Designing a small binder for a bacterial acetyltransferase

A tyrosine stands out from a helix of the target, the bacterial [ribosomal protein bS18]-alanine N-acetyltransferase, with methionines, a leucine, an arginine and a histidine nearby. Facing it is a helical minibinder of 74 residues. Every structure and outcome here comes from computer prediction, and none from experiment.

Target: MNEISIREMRPQDLYQVLYIEKRSFPTPWTRMMFLYELHSPISFAYVATEEKEIWGYIVYRLVAQEVHIMNLAVHPERRRCGIGTALLEFCFEQSLRRGAVLFLLEVRESNEAAINLYRKMGFTPSAIRRNYYRDRGEDAIVMKLLWGDRIYGG

Starting binder: SDPFAGVSERDKSLLRVFLKEAAEYGSVDEVLEFLRENPQLRKLSEAFEAFLEEERPKTPREAYELYEEVMAQN

Structure prediction before any mutation:
């Protein structure tokens, strides 16, 4: 595996990002949803790259001291290679420098792989949002990470 | 005469980004649909509809170029 680097997402990346997005989620984000976040001063978007290839991405918002992870995906052919972990650690590092103390996300209750990743990173379930994913009426698990607790809960 | 007179500079900049992308990879209809589905962009959506009715661009590239002309004049 060549070296993975993480850099800011650009509009030119969206062709490859959408390829991954469509293969990662039942109701994938649209090109316009990504562009909206790229243009938002409270949003941050990064890609994990190997040379010219994009193998994963993360989009999150930071408001006050709270980070909301909006989207995280890894290319199907590179899952289980640590890319999801690398993207999350990058998000933590960047957000902590900006004063973040709390990280939140929603995940489909059926997405065991993502839930397992989030638990390994120190997230714990916080709430359930019934029928949050309208395509099939699937519940979302709200997971949270209060950064101080990661030292002890990890 | 300026359909965007009541629209914030941020929303005008956002529409510029959307139209530039549409000129390369998409369509004006996709942009309009996104704006209509986002309640916080209602003023922008209405302004863009008025712009489309006035300018009647034939291609996404033309829409982008006409938009840039309107923005440069104001």
């Amino acid at each position: 595996m060549n070296e993975i680097s993480i850099r800011e997402m650009r509009p030119q990346d969206l062709y490859q990002v959408l390829y991954i997005e469509k293969r990662s989620f039942p109701t994938p984000w649209t090109r316009m949803m990504f562009l909206y976040e790229l243009h938002s001063p409270i949003s941050f978007a990064y890609v994990a790259t190997e040379e010219k290839e994009i193998w994963g991405y993360i989009v999150y918002r930071l408001v006050a001291q709270e980070v909301h992870i909006m989207n995280l995906a890894v290319h199907p052919e590179r899952r289980r290679c640590g890319i999801g972990t690398a993207l999350l650690e990058f998000c933590f590092e960047q957000s902590l420098r900006r004063g973040a103390v709390l990280f939140l996300l929603e995940v489909r209750e059926s997405n065991e792989a993502a839930i397992n990743l989030y638990r390994k990173m120190g997230f714990t379930p916080s709430a359930i949002r019934r029928n949050y994913y309208r395509d099939r009426g699937e519940d979302a698990i709200v997971m949270k990470l209060l950064w101080g607790d990661r030292i002890y809960g990890g | 005469s300026d359909p965007f007179a009541g629209v914030s500079e941020r929303d005008k900049s956002l529409l510029r980004v959307f139209l530039k992308e549409a000129a390369e990879y998409g369509s004006v209809d996709e942009v309009l649909e996104f704006l209509r589905e986002n309640p916080q962009l209602r003023k922008l959506s209405e302004a863009f509809e008025a712009f489309l009715e006035e300018e009647r661009p034939k291609t996404p590239r033309e829409a982008y170029e006409l938009y840039e002309e309107v923005m440069a004049q104001n």

The site comprises the target's helical Arg31, Met32, Met33, Leu35, Tyr36 and His39, followed by Ser40 and Pro41 in a loop. The binder meets it mainly with its first two helices. Each candidate is compared with the parent sequence, the best design so far, and all changes are to the binder.

1. Q: Does changing Leu14 to Phe and Glu21 to Thr compromise predicted binding? A: Yes, severely, so the parent stays. In its first helix, Leu14 lies against the target's Tyr36 and His39, while Glu21 forms a salt bridge with the target's Arg31 and touches Leu35. Phe adds bulk and Thr removes a charge, but the candidate has no reliable placement to show which matters.

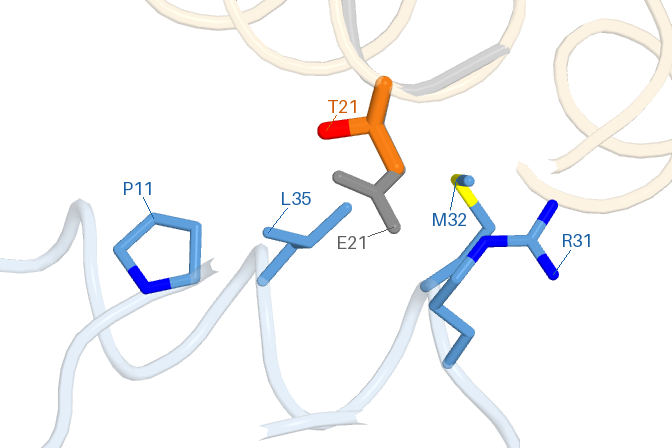
Glu21 to Thr, overlaid on the earlier pose near the target's Pro11, Arg31, Met32 and Leu35, with the old side chain gray, the new one orange and target residues blue. Each close-up shows one of several predicted models, with close polar atoms joined by dashes; only those that persist from model to model count as bonds in the text.

2. Q: Suppose Phe18 is changed to Ile. Is the design expected to become a poorer binder? A: Yes, a poorer one, and the change is dropped. Phe18 reaches from the first helix to the target's Met32, Leu35 and Tyr36. With Ile, the binding arrangement is uncertain. A shorter side chain that branches beside the backbone may fit this greasy patch badly.

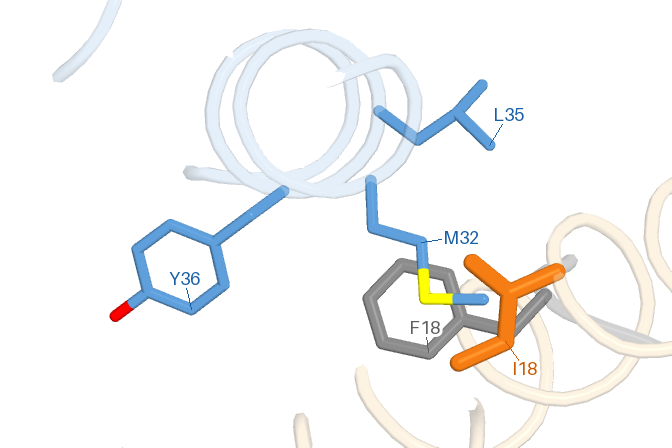
Phe18 to Ile beside the target's Met32, Leu35 and Tyr36.

3. Q: With Arg16 changed to Gly, does the modelled binder hold the target less or more avidly? A: About equally avidly, and the parent is retained. Neither residue makes lasting contact with the target. Gly usually weakens a helix, but no cost is apparent at this spot in the first one.

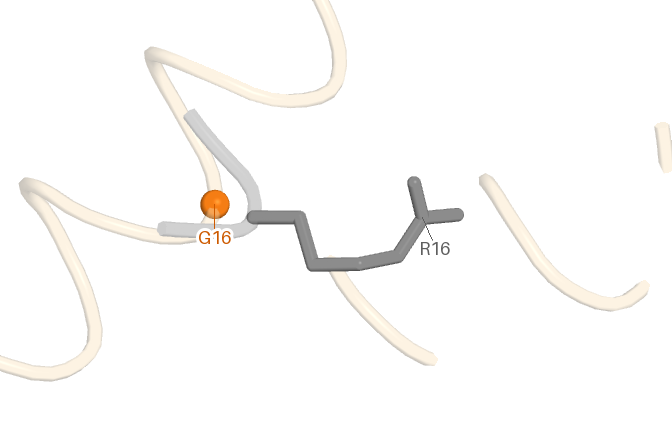
Arg16 to Gly, with no target residue close enough to draw.

4. Q: Do Arg10 to Tyr and Val70 to Leu leave predicted binding better or worse? A: Better, and both enter the parent sequence. Arg10, early in the first helix, rests on the target's Pro41, whereas Tyr10 covers both Pro41 and His39. An aromatic face plausibly suits these rings. Position 70, in the fourth helix, stays off the interface, though its share of the gain cannot be separated.

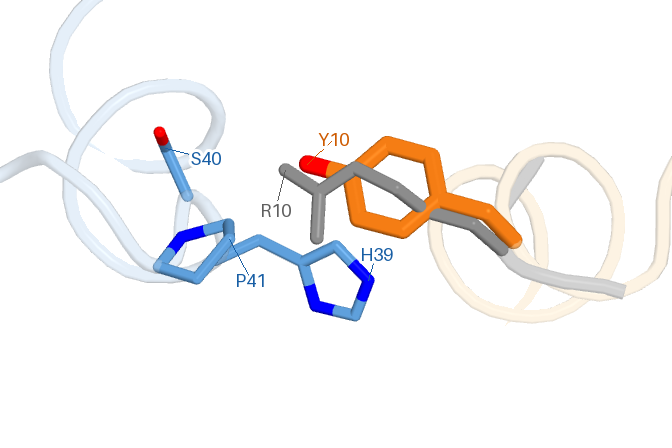
Arg10 to Tyr near the target's His39, Ser40 and Pro41.

5. Q: In the prediction, is Glu55 to Gln affinity-enhancing, affinity-reducing or neutral? A: Affinity-enhancing, so it is carried forward. The change removes a negative charge from the third helix. Neither side chain engages the target, so the contacts do not explain the gain.

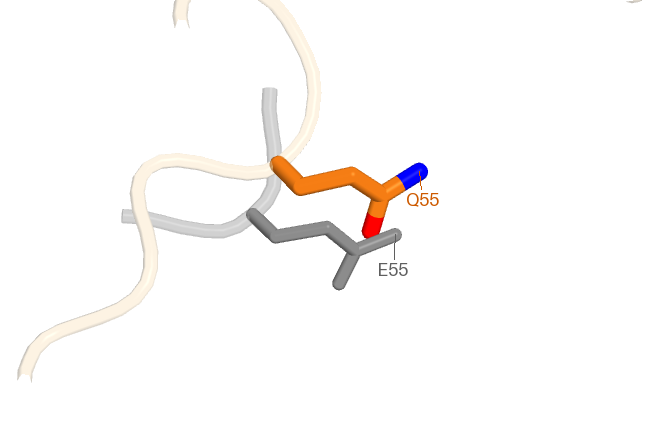
Glu55 to Gln, with no target residue within drawing range.

6. Q: True or false: Glu30 to Gln boosts computed affinity. A: False; it falls, and Glu30 stays. In the current parent, this second-helix residue forms a salt bridge with the target's Arg31 and leans on Met32. Neutral Gln loses the bridge and only grazes Met32, while the binder's Glu21 loses its packing against Arg31. The negative charge probably helps anchor this edge.

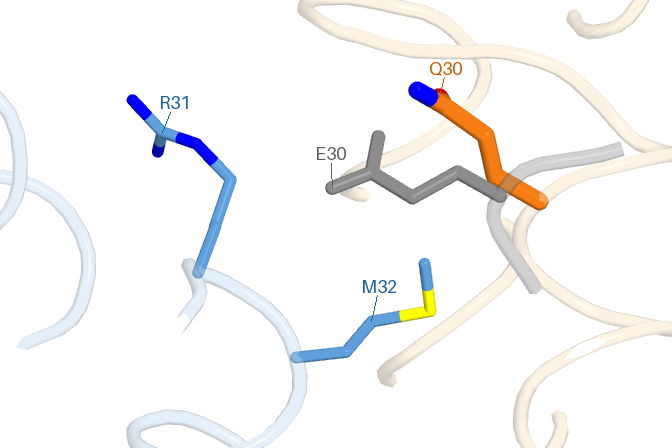
Glu30 to Gln beside the target's Arg31 and Met32.

7. Q: Do Leu14 to Ile, Phe18 to Met and Phe34 to Ile together compromise modelled binding? A: Yes, badly, and the set is discarded. All three parent residues touch the target's Tyr36, and Phe34, in the second helix, also covers Met32 and Met33. The replacements are still hydrophobic, yet no dependable complex emerges. Shape seems to matter, although this candidate cannot single out a change.

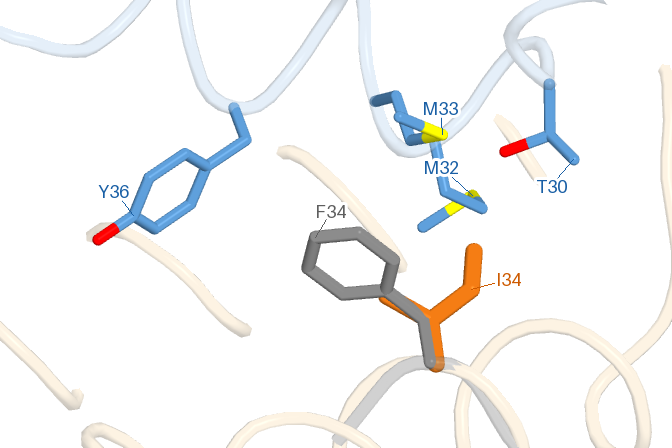
Phe34 to Ile, overlaid on the earlier pose near the target's Thr30, Met32, Met33 and Tyr36.

8. Q: Suppose Tyr10 is changed to Gln. Does the predicted binder become poorer? A: Yes, so Tyr10 remains. Gln merely brushes the target's His39 and Pro41, where the tyrosine sits snugly. This single change supports the inference that a broad ring is useful here.

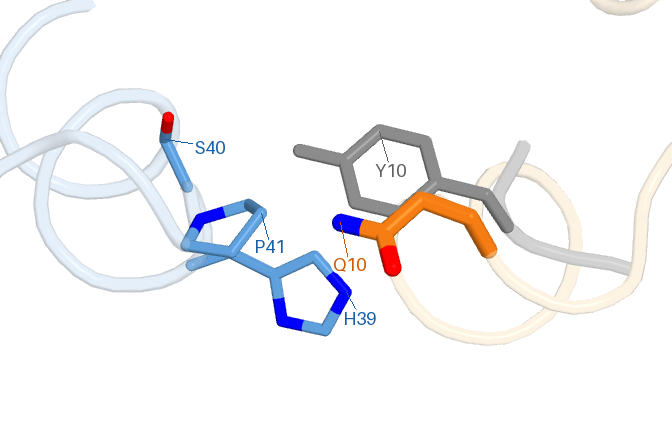
Tyr10 to Gln near the target's His39, Ser40 and Pro41.

9. Q: With Tyr10 to Phe and Phe18 to Trp, is the target expected to be bound less or more avidly? A: Far less avidly, and neither is kept. Phe removes the hydroxyl from the ring facing the target's His39 and Pro41, while Trp enlarges the one facing Met32, Leu35 and Tyr36. Crowding at position 18 is plausible, but the changes come together and the resulting pose is unreliable.

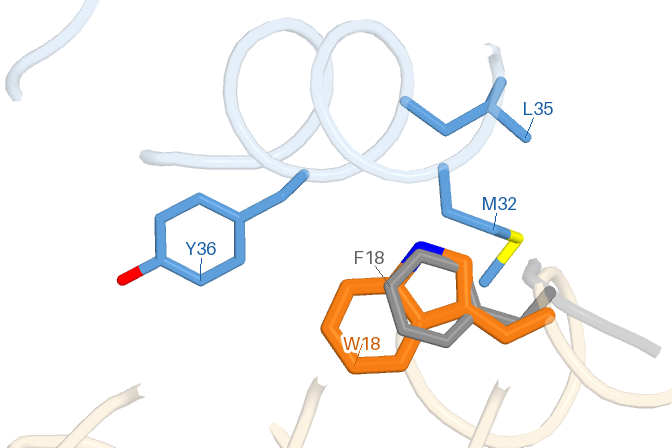
Phe18 to Trp beside the target's Met32, Leu35 and Tyr36.

10. Q: Do Tyr10 to Asn, Leu14 to Val and Val31 to Phe leave computed binding better or worse? A: Much worse, so the parent stands. The binder shifts. Asn10 hydrogen-bonds to the target's Ser40 and the backbone of Ile42, and Val14 keeps Tyr36 but trades His39 for Ser40. In the second helix, Val31's contact with the target's Met32 gives way to Phe31 skimming Tyr36. The binder's Asp11 gains a hydrogen bond to Tyr36, but its Glu21 loses Arg31 and Leu35. The new hydrogen bonds apparently cannot repay the lost fit.

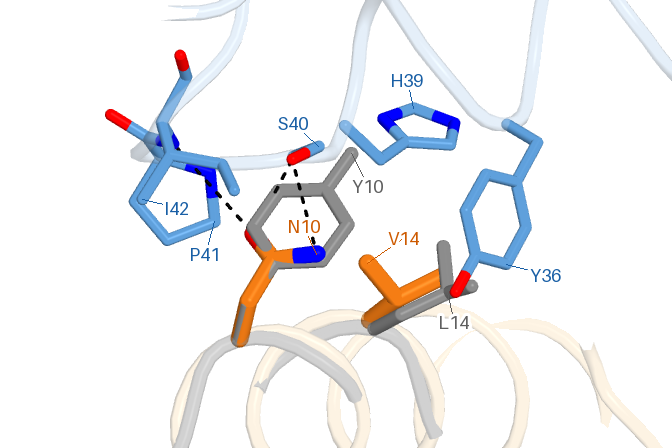
Tyr10 to Asn and Leu14 to Val, with the old binder overlaid on the new pose, near the target's Tyr36, His39, Ser40, Pro41 and Ile42.

11. Q: Is Phe18 to Met, on its own, predicted to be affinity-enhancing, affinity-reducing or neutral? A: Affinity-enhancing, and it joins the parent sequence. Met18 keeps the target's Met32 and Tyr36 but gives up Leu35. A flexible, unbranched chain may settle here more easily than a rigid ring or branched Ile. Candidate 7's loss therefore seems to involve Ile14, Ile34 or the combination.

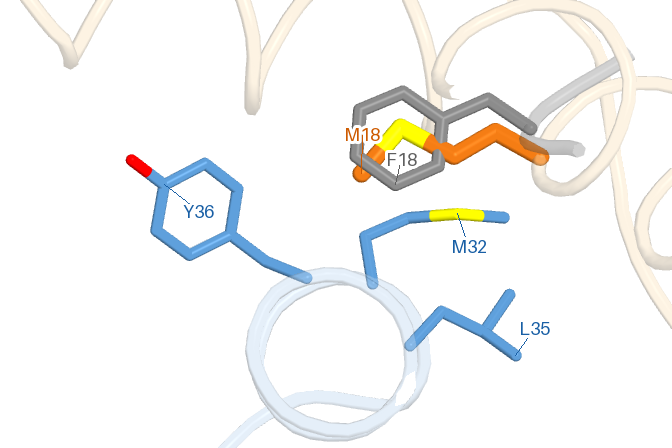
Phe18 to Met beside the target's Met32, Leu35 and Tyr36.

12. Q: True or false: Leu14 to Phe with Ala22 to Ser boosts modelled affinity. A: False; it drops sharply, and both are set aside. Phe14 retains leucine's contacts with the target's Tyr36 and His39, including a backbone hydrogen bond to the latter. However, the binder's Met18 loses Tyr36, and Ser22, in the first helix, lacks alanine's faint touch on the target's Met32. The larger ring may disturb its neighbor, though Ser22 could contribute.

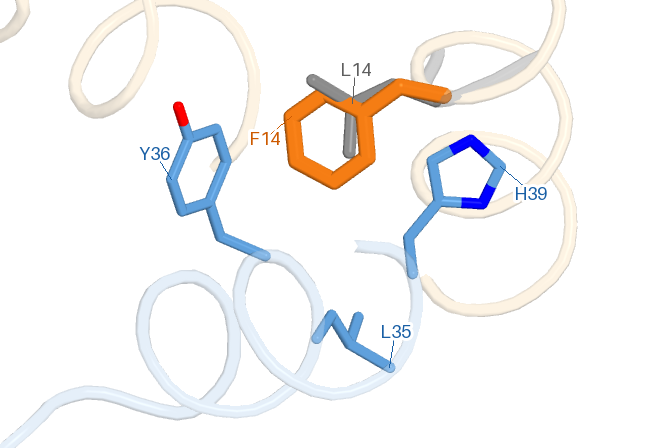
Leu14 to Phe near the target's Leu35, Tyr36 and His39.

13. Q: Does Ser13 to Asn compromise predicted binding? A: Yes, greatly, so Ser13 stays. This first-helix serine hydrogen-bonds to the target's His39 in the starting design, but touches it only lightly in the current parent, as does Asn. The contacts leave so large a loss unexplained.

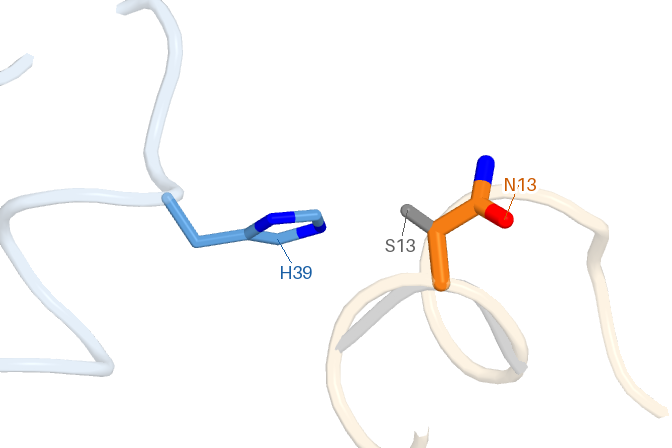
Ser13 to Asn beside the target's His39.

14. Q: Suppose Glu30 is changed to Arg. Is a poorer binder expected? A: Yes, a far poorer one, and the parent is unchanged. Glu30 now lies against the target's Met32, whereas the Arg candidate finds no convincing position. Repulsion from the target's nearby Arg31 would fit the trend: removing the negative charge hurts, and reversing it hurts more.

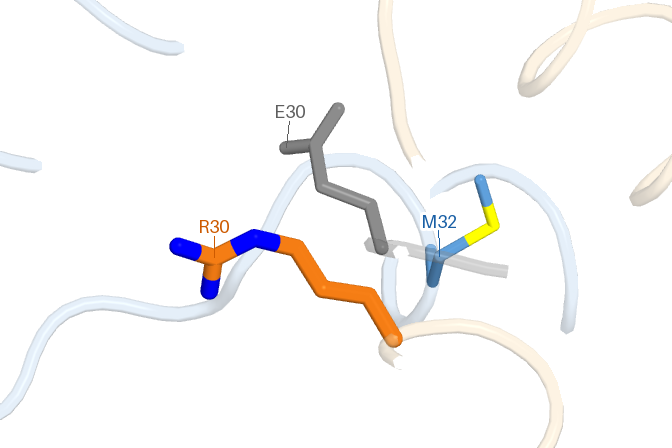
Glu30 to Arg beside the target's Met32.

15. Q: With Val17 to Ile and Phe34 to Tyr, is the computed binding less or more avid? A: Much less avid, and neither goes forward. Val17, in the first helix, lightly meets the target's Leu35 and His39, and Phe34 nestles among Met32, Met33 and Tyr36. Both residues grow, and Tyr brings a hydroxyl to a greasy surface. Either could interfere, but no trustworthy structure settles it.

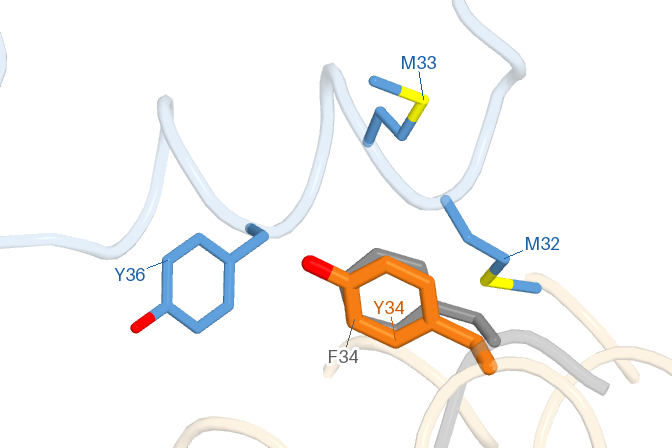
Phe34 to Tyr near the target's Met32, Met33 and Tyr36.

16. Q: Do Met18 to His, Glu21 to Ala and Phe34 to Met leave predicted binding better or worse? A: Far worse, so the parent holds. His puts a polar ring where Met18 meets the target's Met32 and Tyr36, Ala cannot form Glu21's salt bridge with Arg31, and Met removes the ring facing Met32, Met33 and Tyr36. The placement becomes uncertain, and the blame cannot be divided.

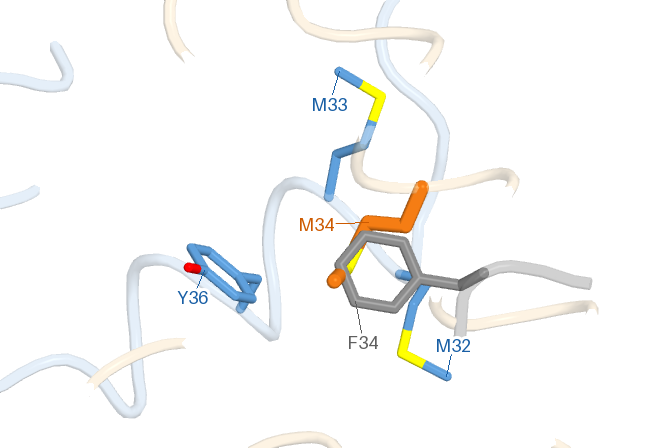
Phe34 to Met near the target's Met32, Met33 and Tyr36.

17. Q: Taken together, are Glu21 to Ser, Ser27 to Asp and Arg61 to Glu modelled as affinity-enhancing, affinity-reducing or neutral? A: Affinity-enhancing, and all three are kept. Ser21 gives up the salt bridge and only skims the target's Arg31 and Leu35, while the binder's Tyr25 comes to rest against Arg31. Position 27, in a loop, and position 61, in the fourth helix, have no persistent target contact before or after. The tyrosine contact or the added negative charge may compensate, but no single change can be credited.

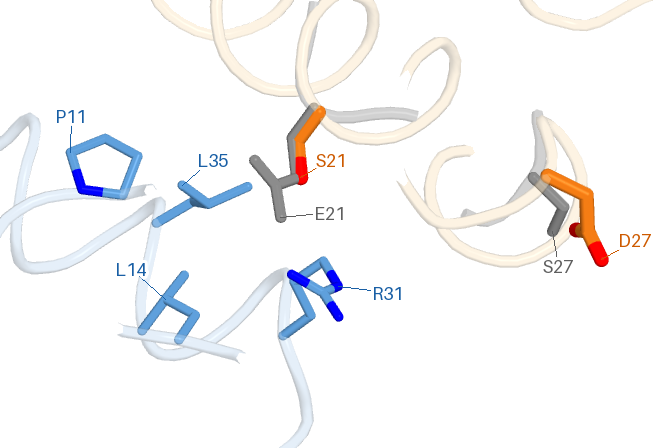
Glu21 to Ser and Ser27 to Asp, with the target's Pro11, Leu14, Arg31 and Leu35.

Candidate 17 is the best overall, with a confidently modelled interface and far better predicted binding than the start. It carries Tyr10, Met18, Ser21, Asp27, Gln55, Glu61 and Leu70.

Final binder: SDPFAGVSEYDKSLLRVMLKSAAEYGDVDEVLEFLRENPQLRKLSEAFEAFLEEQRPKTPEEAYELYEELMAQN

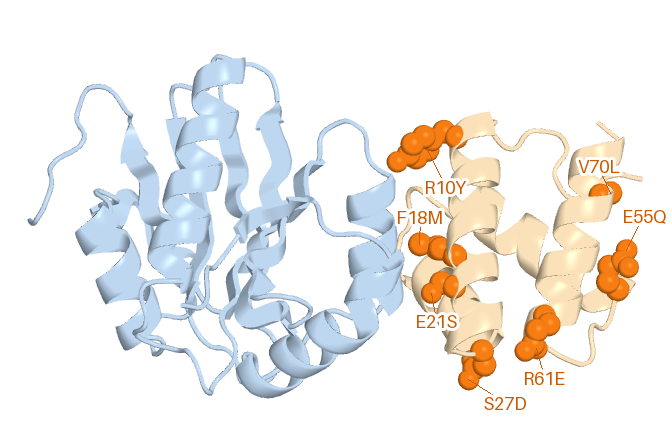
The whole final complex, with the target pale blue, the binder pale orange and side chains that differ from the start as orange spheres.

The predictions favor a well-fitted hydrophobic cover over the target's Met32, Met33 and Tyr36, supplied by the binder's Leu14, flexible Met18, Val31 and aromatic Phe34, with Gln40 hydrogen-bonding to Tyr36. Toward the target's His39 and Pro41, they favor a tyrosine ring at binder position 10 and a small serine at 13, which hydrogen-bonds to His39 in the final model. Near the target's Arg31, they favor an acidic residue at binder position 30, while the salt bridge from position 21 is dispensable in a design where Tyr25 lies against that arginine.

They disfavor Gln at binder position 10, Asn at 13, Ile at 18, and Gln or especially Arg at 30. Every candidate that replaces Leu14 or Phe34 also fares much worse, though always alongside other changes, so keeping both is the cautious reading.